Fitting a minibinder to a bromodomain loop

A phenylalanine on a loop of the target, a bromo domain-containing protein, sits at the centre of this site, with charged helices nearby. Our 66-residue minibinder faces it with its second and third helices. Structures and outcomes here are all computed rather than measured, so every verdict on binding is a prediction.

Target sequence: EQTPLQEALNQLIRQLQRKDPSAFFSFPVTDLVAPGYSSIIKRPMDFSTMKDKVKKECYKSLDELMVDFKIMCENAMIYNKPDTIYHKAARKLLHSGMKILSQVCIE

Starting binder: MERQARALLKKTEREAEKLPPKKRSLINTYLDQIRKEFKDAVRDGDEEAFSNFIKALRFLLAAILQ

Structure prediction before any mutation:
């Protein structure tokens, strides 16, 4: 049983997640996969964590979700060098997702 | 896609159990998140979720086997 805000946020996350076709951002980054990640990235974020925060009603607005989405993409661009697959995917996801979010925020 | 995602999850769990305890703990945290979303995906019949699980698990399994 979900509030209207929870329903809207979950739908938004689904749309954003479709812009990550390789599922690079679906689950938390582990130090096993990314050596030193937890030392470099102080506020990790991923789509599964955003979904949990919706369940716990941690977001009071779409703007708060937008902040976490930007942090997620920016973390990958900080950790990974610009010419890597992950950095390029994060930049592309950020641009595509911000277009979706700007359309939702305008209305 | 549920059957394929479930088989890959079980394979990933088996390979993770072979790792030293510290690395196994890092992997289990990741797998706990997948397990939670897997349960929801089965309940909801969410085929997109299973596709995402397969992609994420393939990546993780490759890292474990390296």
């Amino acid at each position: 049983e979900q509030t209207p805000l929870q329903e809207a946020l979950n739908q938004l996350i689904r749309q954003l997640q479709r812009k990550d076709p390789s599922a690079f951002f679906s689950f938390p980054v582990t130090d096993l996969v990314a050596p030193g990640y937890s030392s470099i990235i102080k506020r990790p974020m991923d789509f599964s964590t955003m979904k949990d925060k919706v369940k716990k009603e941690c977001y009071k607005s779409l703007d708060e979700l937008m902040v976490d989405f930007k942090i997620m993409c920016e973390n990958a661009m900080i950790y990974n060098k610009p010419d890597t697959i992950y950095h390029k995917a994060a930049r592309k996801l950020l641009h595509s997702g911000m277009k979706i979010l700007s359309q939702v925020c305008i209305e | 896609m549920e059957r394929q995602a479930r088989a890959l999850l079980k394979k990933t769990e088996r390979e993770a159990e072979k790792l030293p305890p510290k690395k196994r703990s890092l992997i289990n945290t990741y797998l706990d998140q997948i397990r939670k979303e897997f349960k929801d995906a089965v309940r909801d019949g969410d085929e997109e979720a299973f596709s995402n699980f397969i992609k994420a698990l393939r990546f993780l399994l490759a890292a474990i086997l390296q």

That central residue is the target's Phe27. Each round edits the best binder so far, called the reference, and only edits that improve on it are carried forward.

1. Problem: Is the Phe59Arg variant predicted to improve on the starting binder? Solution: Yes, by a large margin. On helix 3, phenylalanine rests against the target's Val33 and Tyr86. Arginine instead lies against target Phe24 and hydrogen-bonds to the backbone of Ser22 and Ala23. Its guanidinium group, rich in hydrogen-bond donors, probably suits the loop's carbonyl oxygens. This variant becomes the reference.

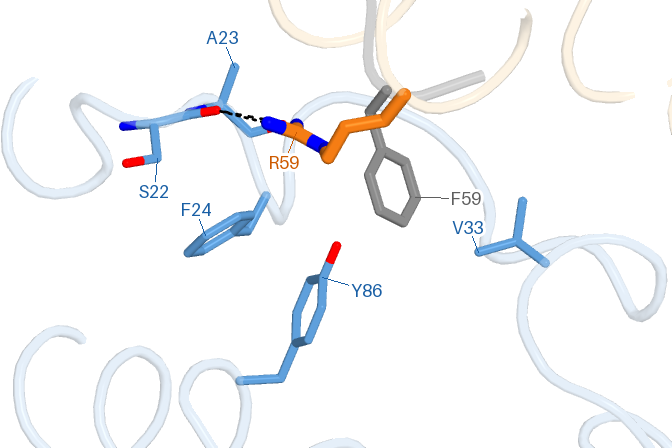
Phe59Arg, with the old side chain in gray, the new one in orange, and target Ser22, Ala23, Phe24, Val33 and Tyr86 in blue. These views use one predicted model apiece and draw its polar contacts as dashes; only those that persist from model to model count as bonds in the text.

2. Problem: Would Arg59Lys be expected to loosen the binder's hold? Solution: Yes, severely. Lysine keeps the positive charge, the contact with target Phe24 and the bond to Ser22, but misses Ala23. Binder Leu26 and Ile27 also lose packing. Charge alone seems insufficient, and arginine's forked tip may be what matters.

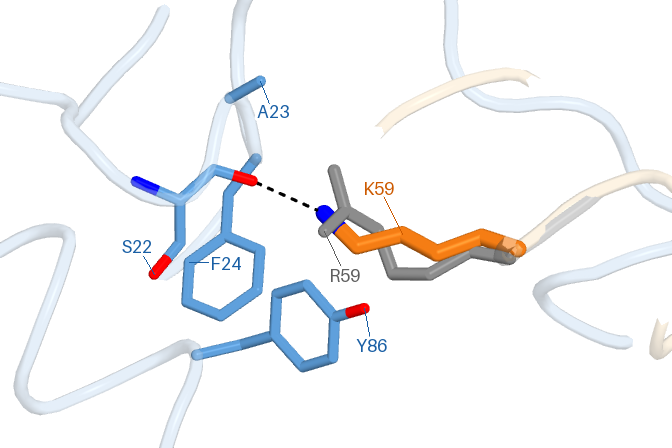
Arg59Lys beside target Ser22, Ala23 and Phe24.

3. Problem: Does Ile27Gln/Glu37Pro/Arg59Met improve predicted binding? Solution: No, it makes it far worse. The variant cannot be placed reliably on the target, so its contacts are unknown. Methionine cannot supply arginine's hydrogen bonds, proline may distort helix 2, and glutamine is a more polar neighbour for target Leu32. Any of these could contribute.

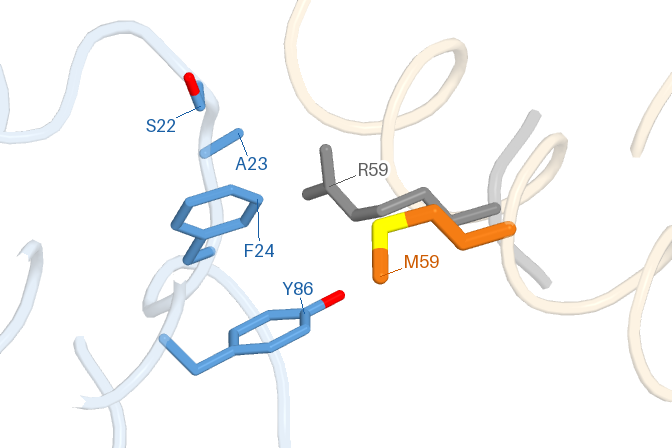
Arg59Met with target Ser22, Ala23 and Phe24.

4. Problem: True or false: Ile34Thr/Glu37Trp/Glu48Lys changes modelled binding very little. Solution: False; it deteriorates sharply. Binder position 34 lets go of target Phe27, and tryptophan touches Phe27 and Pro28 but forfeits the salt bridge to Lys51. Reversing the charge at binder position 48 removes the bridges to target Arg14 and Arg18. The costs cannot be separated.

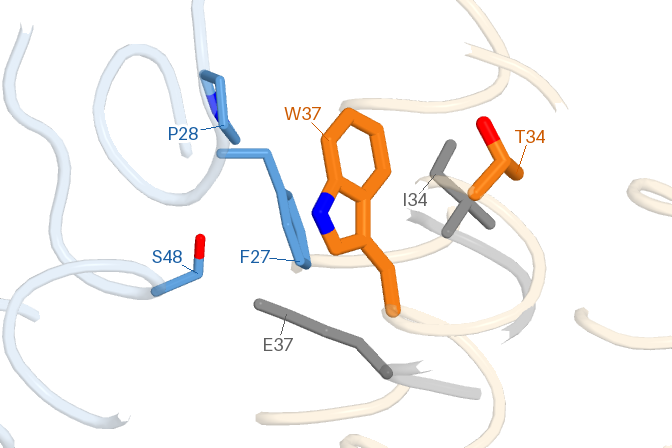
Glu37Trp and Ile34Thr near target Phe27, Pro28 and Ser48, with the old binder laid onto the new pose.

5. Problem: Is Gln33His predicted to be an improvement on the reference? Solution: No, they are roughly equal. On helix 2, histidine preserves glutamine's packing against target Phe27 and Pro28 and its hydrogen bond to Ser48, while dropping the bond to Asp52. The shared contacts may be enough. The reference keeps Gln33.

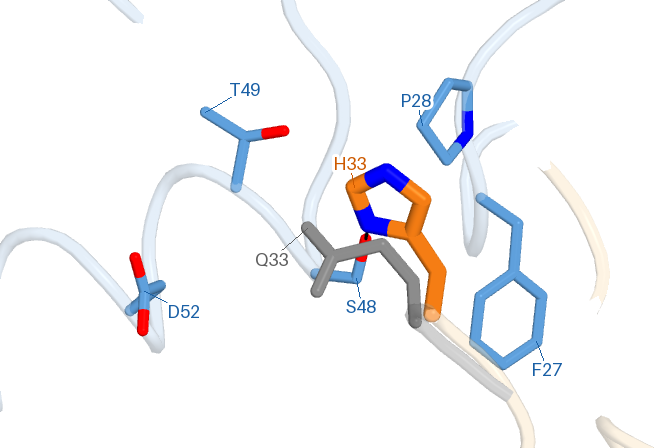
Gln33His among target Phe27, Pro28, Ser48 and Asp52.

6. Problem: Would Tyr30Thr compromise the modelled hold on the target? Solution: Unlikely; it is predicted to tighten. Tyrosine on helix 2 leans on the target's Phe27 and Thr30, whereas threonine hydrogen-bonds to the backbone of Pro28. Binder Leu26 gains a backbone hydrogen bond to target Thr30, and binder Ala63 meets target Val33, suggesting that the smaller residue allows a closer fit. The edit joins Arg59 in the reference.

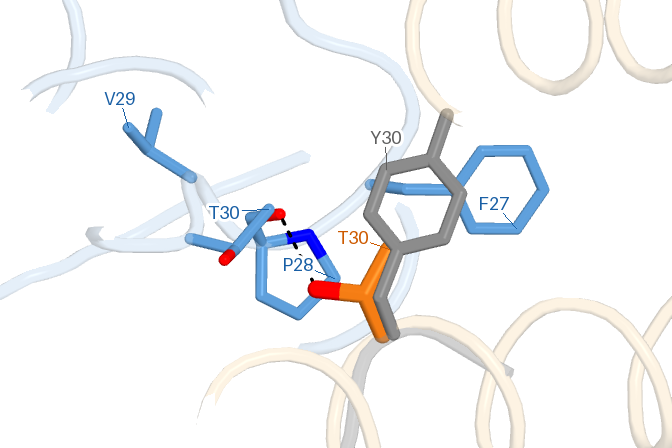
Tyr30Thr alongside the target loop from Phe27 to Thr30.

7. Problem: Does Thr30Lys/Phe53Tyr/Arg59Ala improve computed binding? Solution: No, it is far worse, and no trustworthy pose emerges. The edits remove side chains that bond to the target backbone at Pro28, Ser22 and Ala23, and add a hydroxyl to a ring that touches target Phe27. The lost bonds are plausible culprits, though unproven.

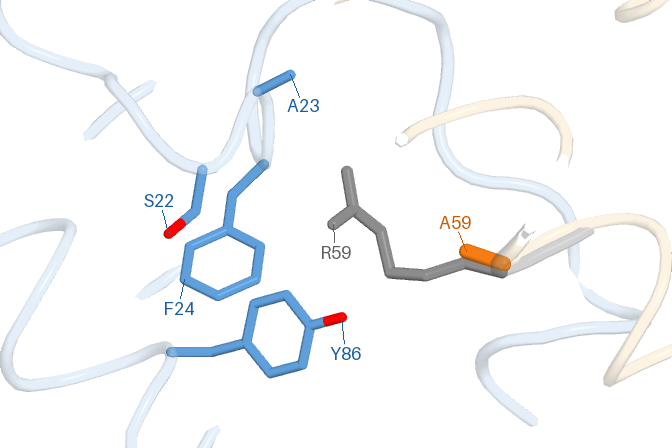
Arg59Ala near target Ser22, Ala23 and Phe24, with the variant laid onto the earlier design's pose.

8. Problem: True or false: Leu19Trp/Ile27Phe/Ile34Leu leaves predicted binding much as it is. Solution: False; it falls steeply. Both new rings touch target Leu32, which the binder's loop residue Leu19 only grazes, and position 34 still meets target Phe27. However, the Leu26 backbone bond and Ala63 contact gained in round 6 disappear. The added bulk may prevent that close fit.

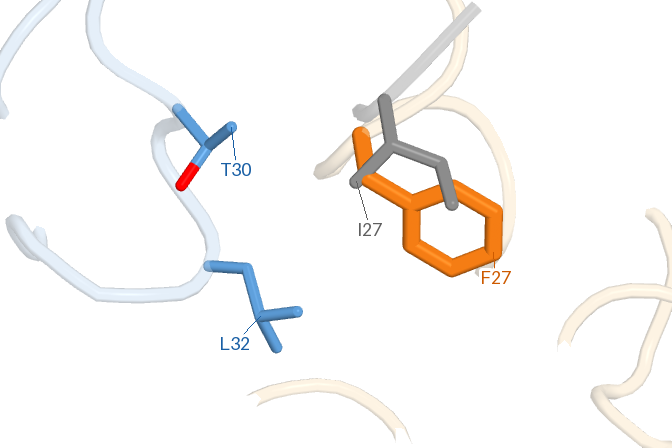
Ile27Phe next to target Thr30 and Leu32.

9. Problem: With threonine now at binder position 30, is Gln33His predicted to beat the reference? Solution: No, it is again about level. Histidine keeps the hydrogen bond to the side chain of target Ser48 and picks up Thr49, but gives up Phe27, Asp52 and the bond to Ser48's backbone. The exchange appears even, and Gln33 stays.

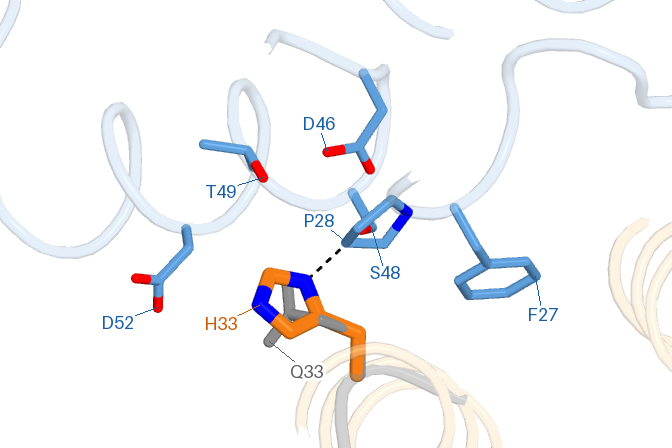
Gln33His with target Phe27, Pro28, Ser48, Thr49 and Asp52.

10. Problem: Would Lys55Leu be expected to weaken the binder's grip? Solution: Unlikely; the modelled grip stays about the same. Leucine on helix 3 covers target Ser22 and Ala23 as lysine does, but cannot hydrogen-bond to the backbone of Pro21. That bond seems to add little. The edit is not kept.

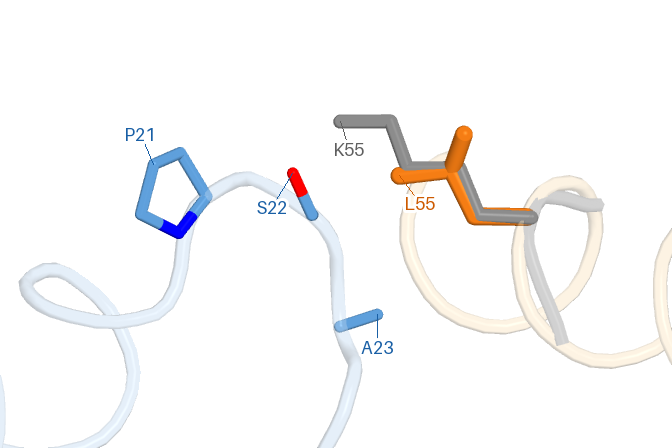
Lys55Leu beside target Pro21, Ser22 and Ala23.

11. Problem: Does Glu37Asp/Asp40Ala/Arg59Trp improve predicted binding? Solution: No, it makes it much worse. The shorter aspartate no longer reaches target Lys51, and alanine cannot pair with target Lys55. Tryptophan leaves the backbone of target Ser22 and Ala23 for Val33, echoing the starting phenylalanine. Together, these polar losses probably explain the drop.

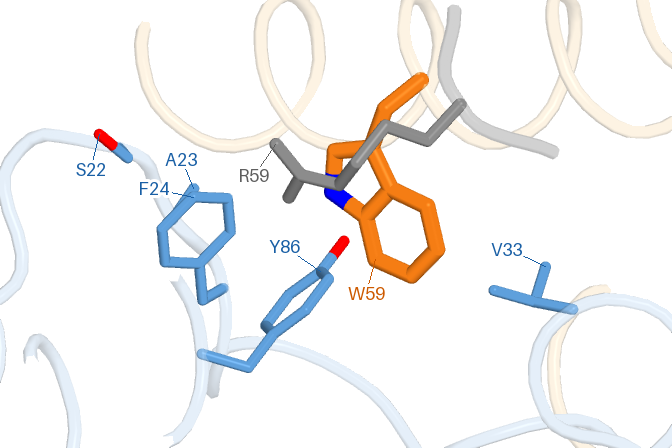
Arg59Trp among target Ser22, Ala23, Phe24, Val33 and Tyr86.

12. Problem: True or false: Ala56Gly has little effect on computed binding. Solution: False; it worsens. Alanine's methyl group on helix 3 touches target Phe27, while glycine makes no lasting contact, and binder Gln33 slips off that ring too. Both the missing packing and glycine's poor fit for a helix could be responsible.

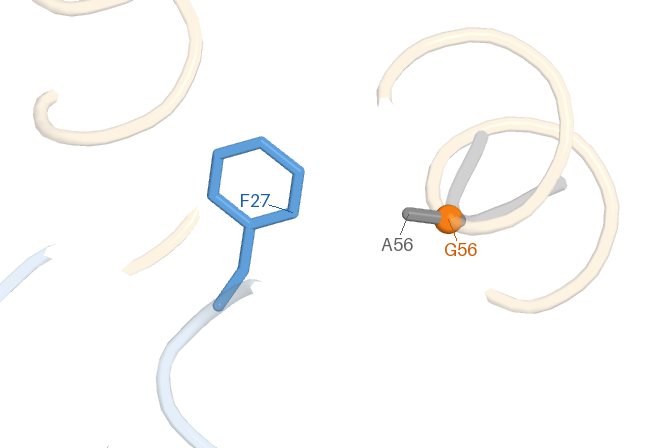
Ala56Gly facing target Phe27.

13. Problem: Is Ile34Tyr/Ala56Ile/Leu60Ile predicted to improve on the reference? Solution: No, it is a large step backward, with no dependable pose. In the reference, Ile34 and Ala56 both touch target Phe27, while Leu60 only brushes target Thr30 and Val33. Larger side chains may crowd Phe27, but there are no reliable contacts to confirm this.

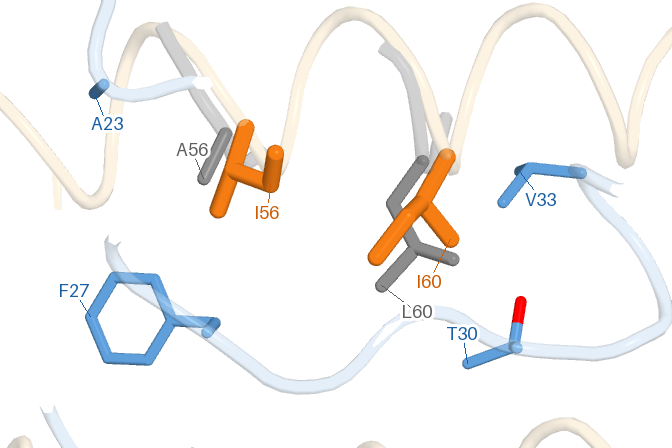
Ala56Ile and Leu60Ile with target Ala23, Phe27, Thr30 and Val33.

14. Problem: Would Glu37Tyr compromise the predicted hold? Solution: Unlikely; it probably stays the same. The salt bridge to target Lys51 and the contact with Phe27 go, but tyrosine lies along the target's Ser48, Lys51, Asp52 and Lys55 and hydrogen-bonds to Asp52. These contacts appear to compensate. The reference keeps Glu37.

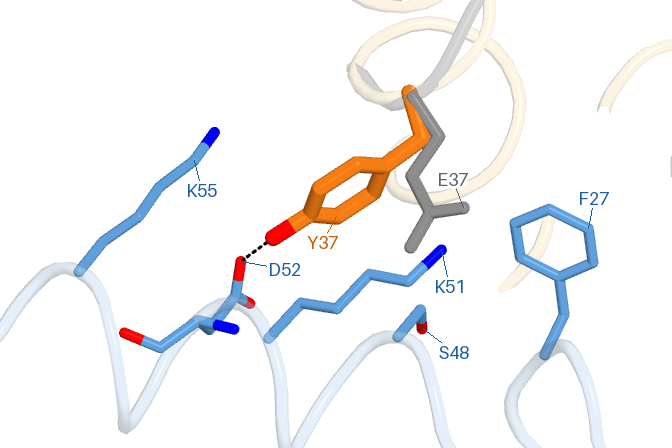
Glu37Tyr near target Ser48, Lys51, Asp52 and Lys55.

15. Problem: Does Leu26Arg/Thr30Tyr/Ile64Val improve modelled binding? Solution: No, it is far worse. Arginine forms a salt bridge with target Asp31, and valine contacts Leu32, which isoleucine hardly reaches. Yet binder position 26 loses its packing and its backbone bond to target Thr30, and restoring tyrosine removes the bond to target Pro28. Undoing round 6 probably accounts for part of the loss.

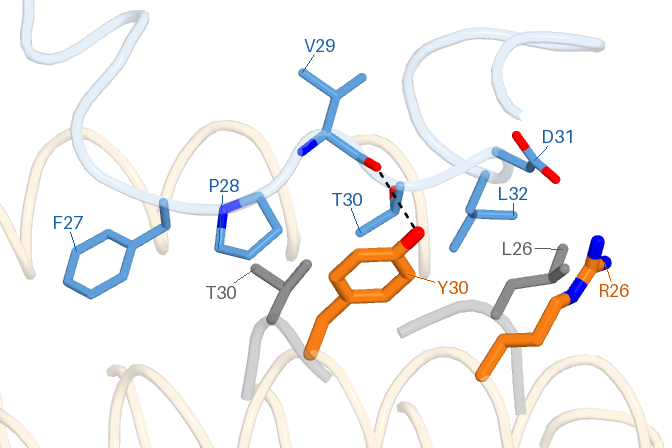
Thr30Tyr and Leu26Arg along the target loop from Phe27 to Leu32.

16. Problem: True or false: Ile27Ala/Gln33His/Phe53Ile changes predicted binding very little. Solution: False; it improves, and all three edits are kept. Alanine gives up most of isoleucine's contact with target Thr30 and Leu32, histidine trades Asp52 for Thr49, and binder Ile53 still touches target Phe27. Binder Leu26 and Thr29 now nestle against target Thr30, although Leu26 loses its backbone bond. Histidine alone is neutral, so the gain may come from the smaller side chains or from the combination.

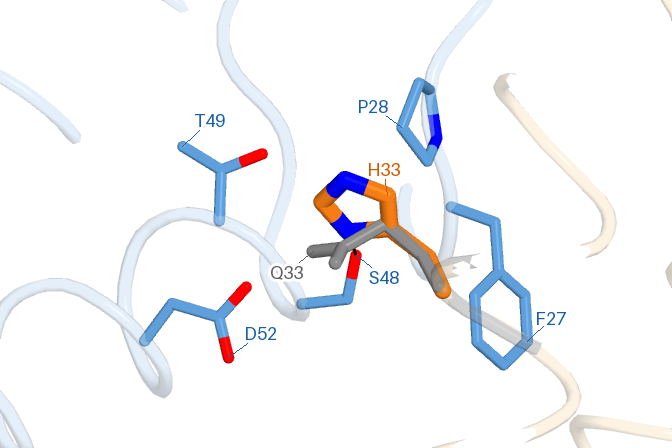
Gln33His beside target Phe27, Pro28, Ser48 and Thr49.

The best design overall carries Ile27Ala/Tyr30Thr/Gln33His/Phe53Ile/Phe59Arg. It is predicted to bind far better than the start, with a confidently modelled interface.

Final binder: MERQARALLKKTEREAEKLPPKKRSLANTTLDHIRKEFKDAVRDGDEEAFSNIIKALRRLLAAILQ

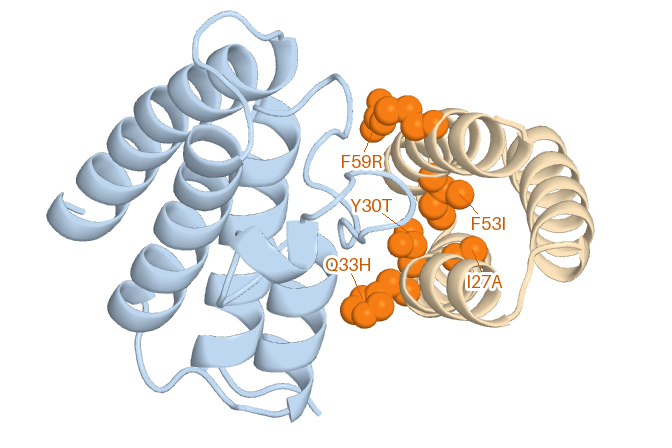
The final complex, with the target in pale blue, the binder in pale orange and side chains that differ from the start as orange spheres.

So what does this target want? The predictions favor hydrogen bonds to its loop backbone: arginine at binder position 59 for target Ser22 and Ala23, and threonine at binder position 30 for target Pro28. Around target Phe27, they favor compact hydrophobic side chains, supplied by the binder's Ile34, Ile53 and Ala56, with histidine or glutamine at 33. Near target Leu32, the best binder pairs Leu26 with a small residue at 27.

Charges line the edges. Binder Asp46 and Glu48 meet the target's Arg14, with Glu48 also reaching Arg18, while binder Lys36, Glu37 and Asp40 pair with target Asp52, Lys51 and Lys55 respectively. Most of these pairs are untested individually, and the binder tolerates tyrosine at 37, as it does leucine at 55.

The predictions argue against lysine or phenylalanine at binder position 59, tyrosine at 30 and glycine at 56. More tentatively, since the evidence comes from combined edits, they also discourage extra bulk around target Phe27 and Leu32, proline in helix 2, and a positive charge facing the target's arginines.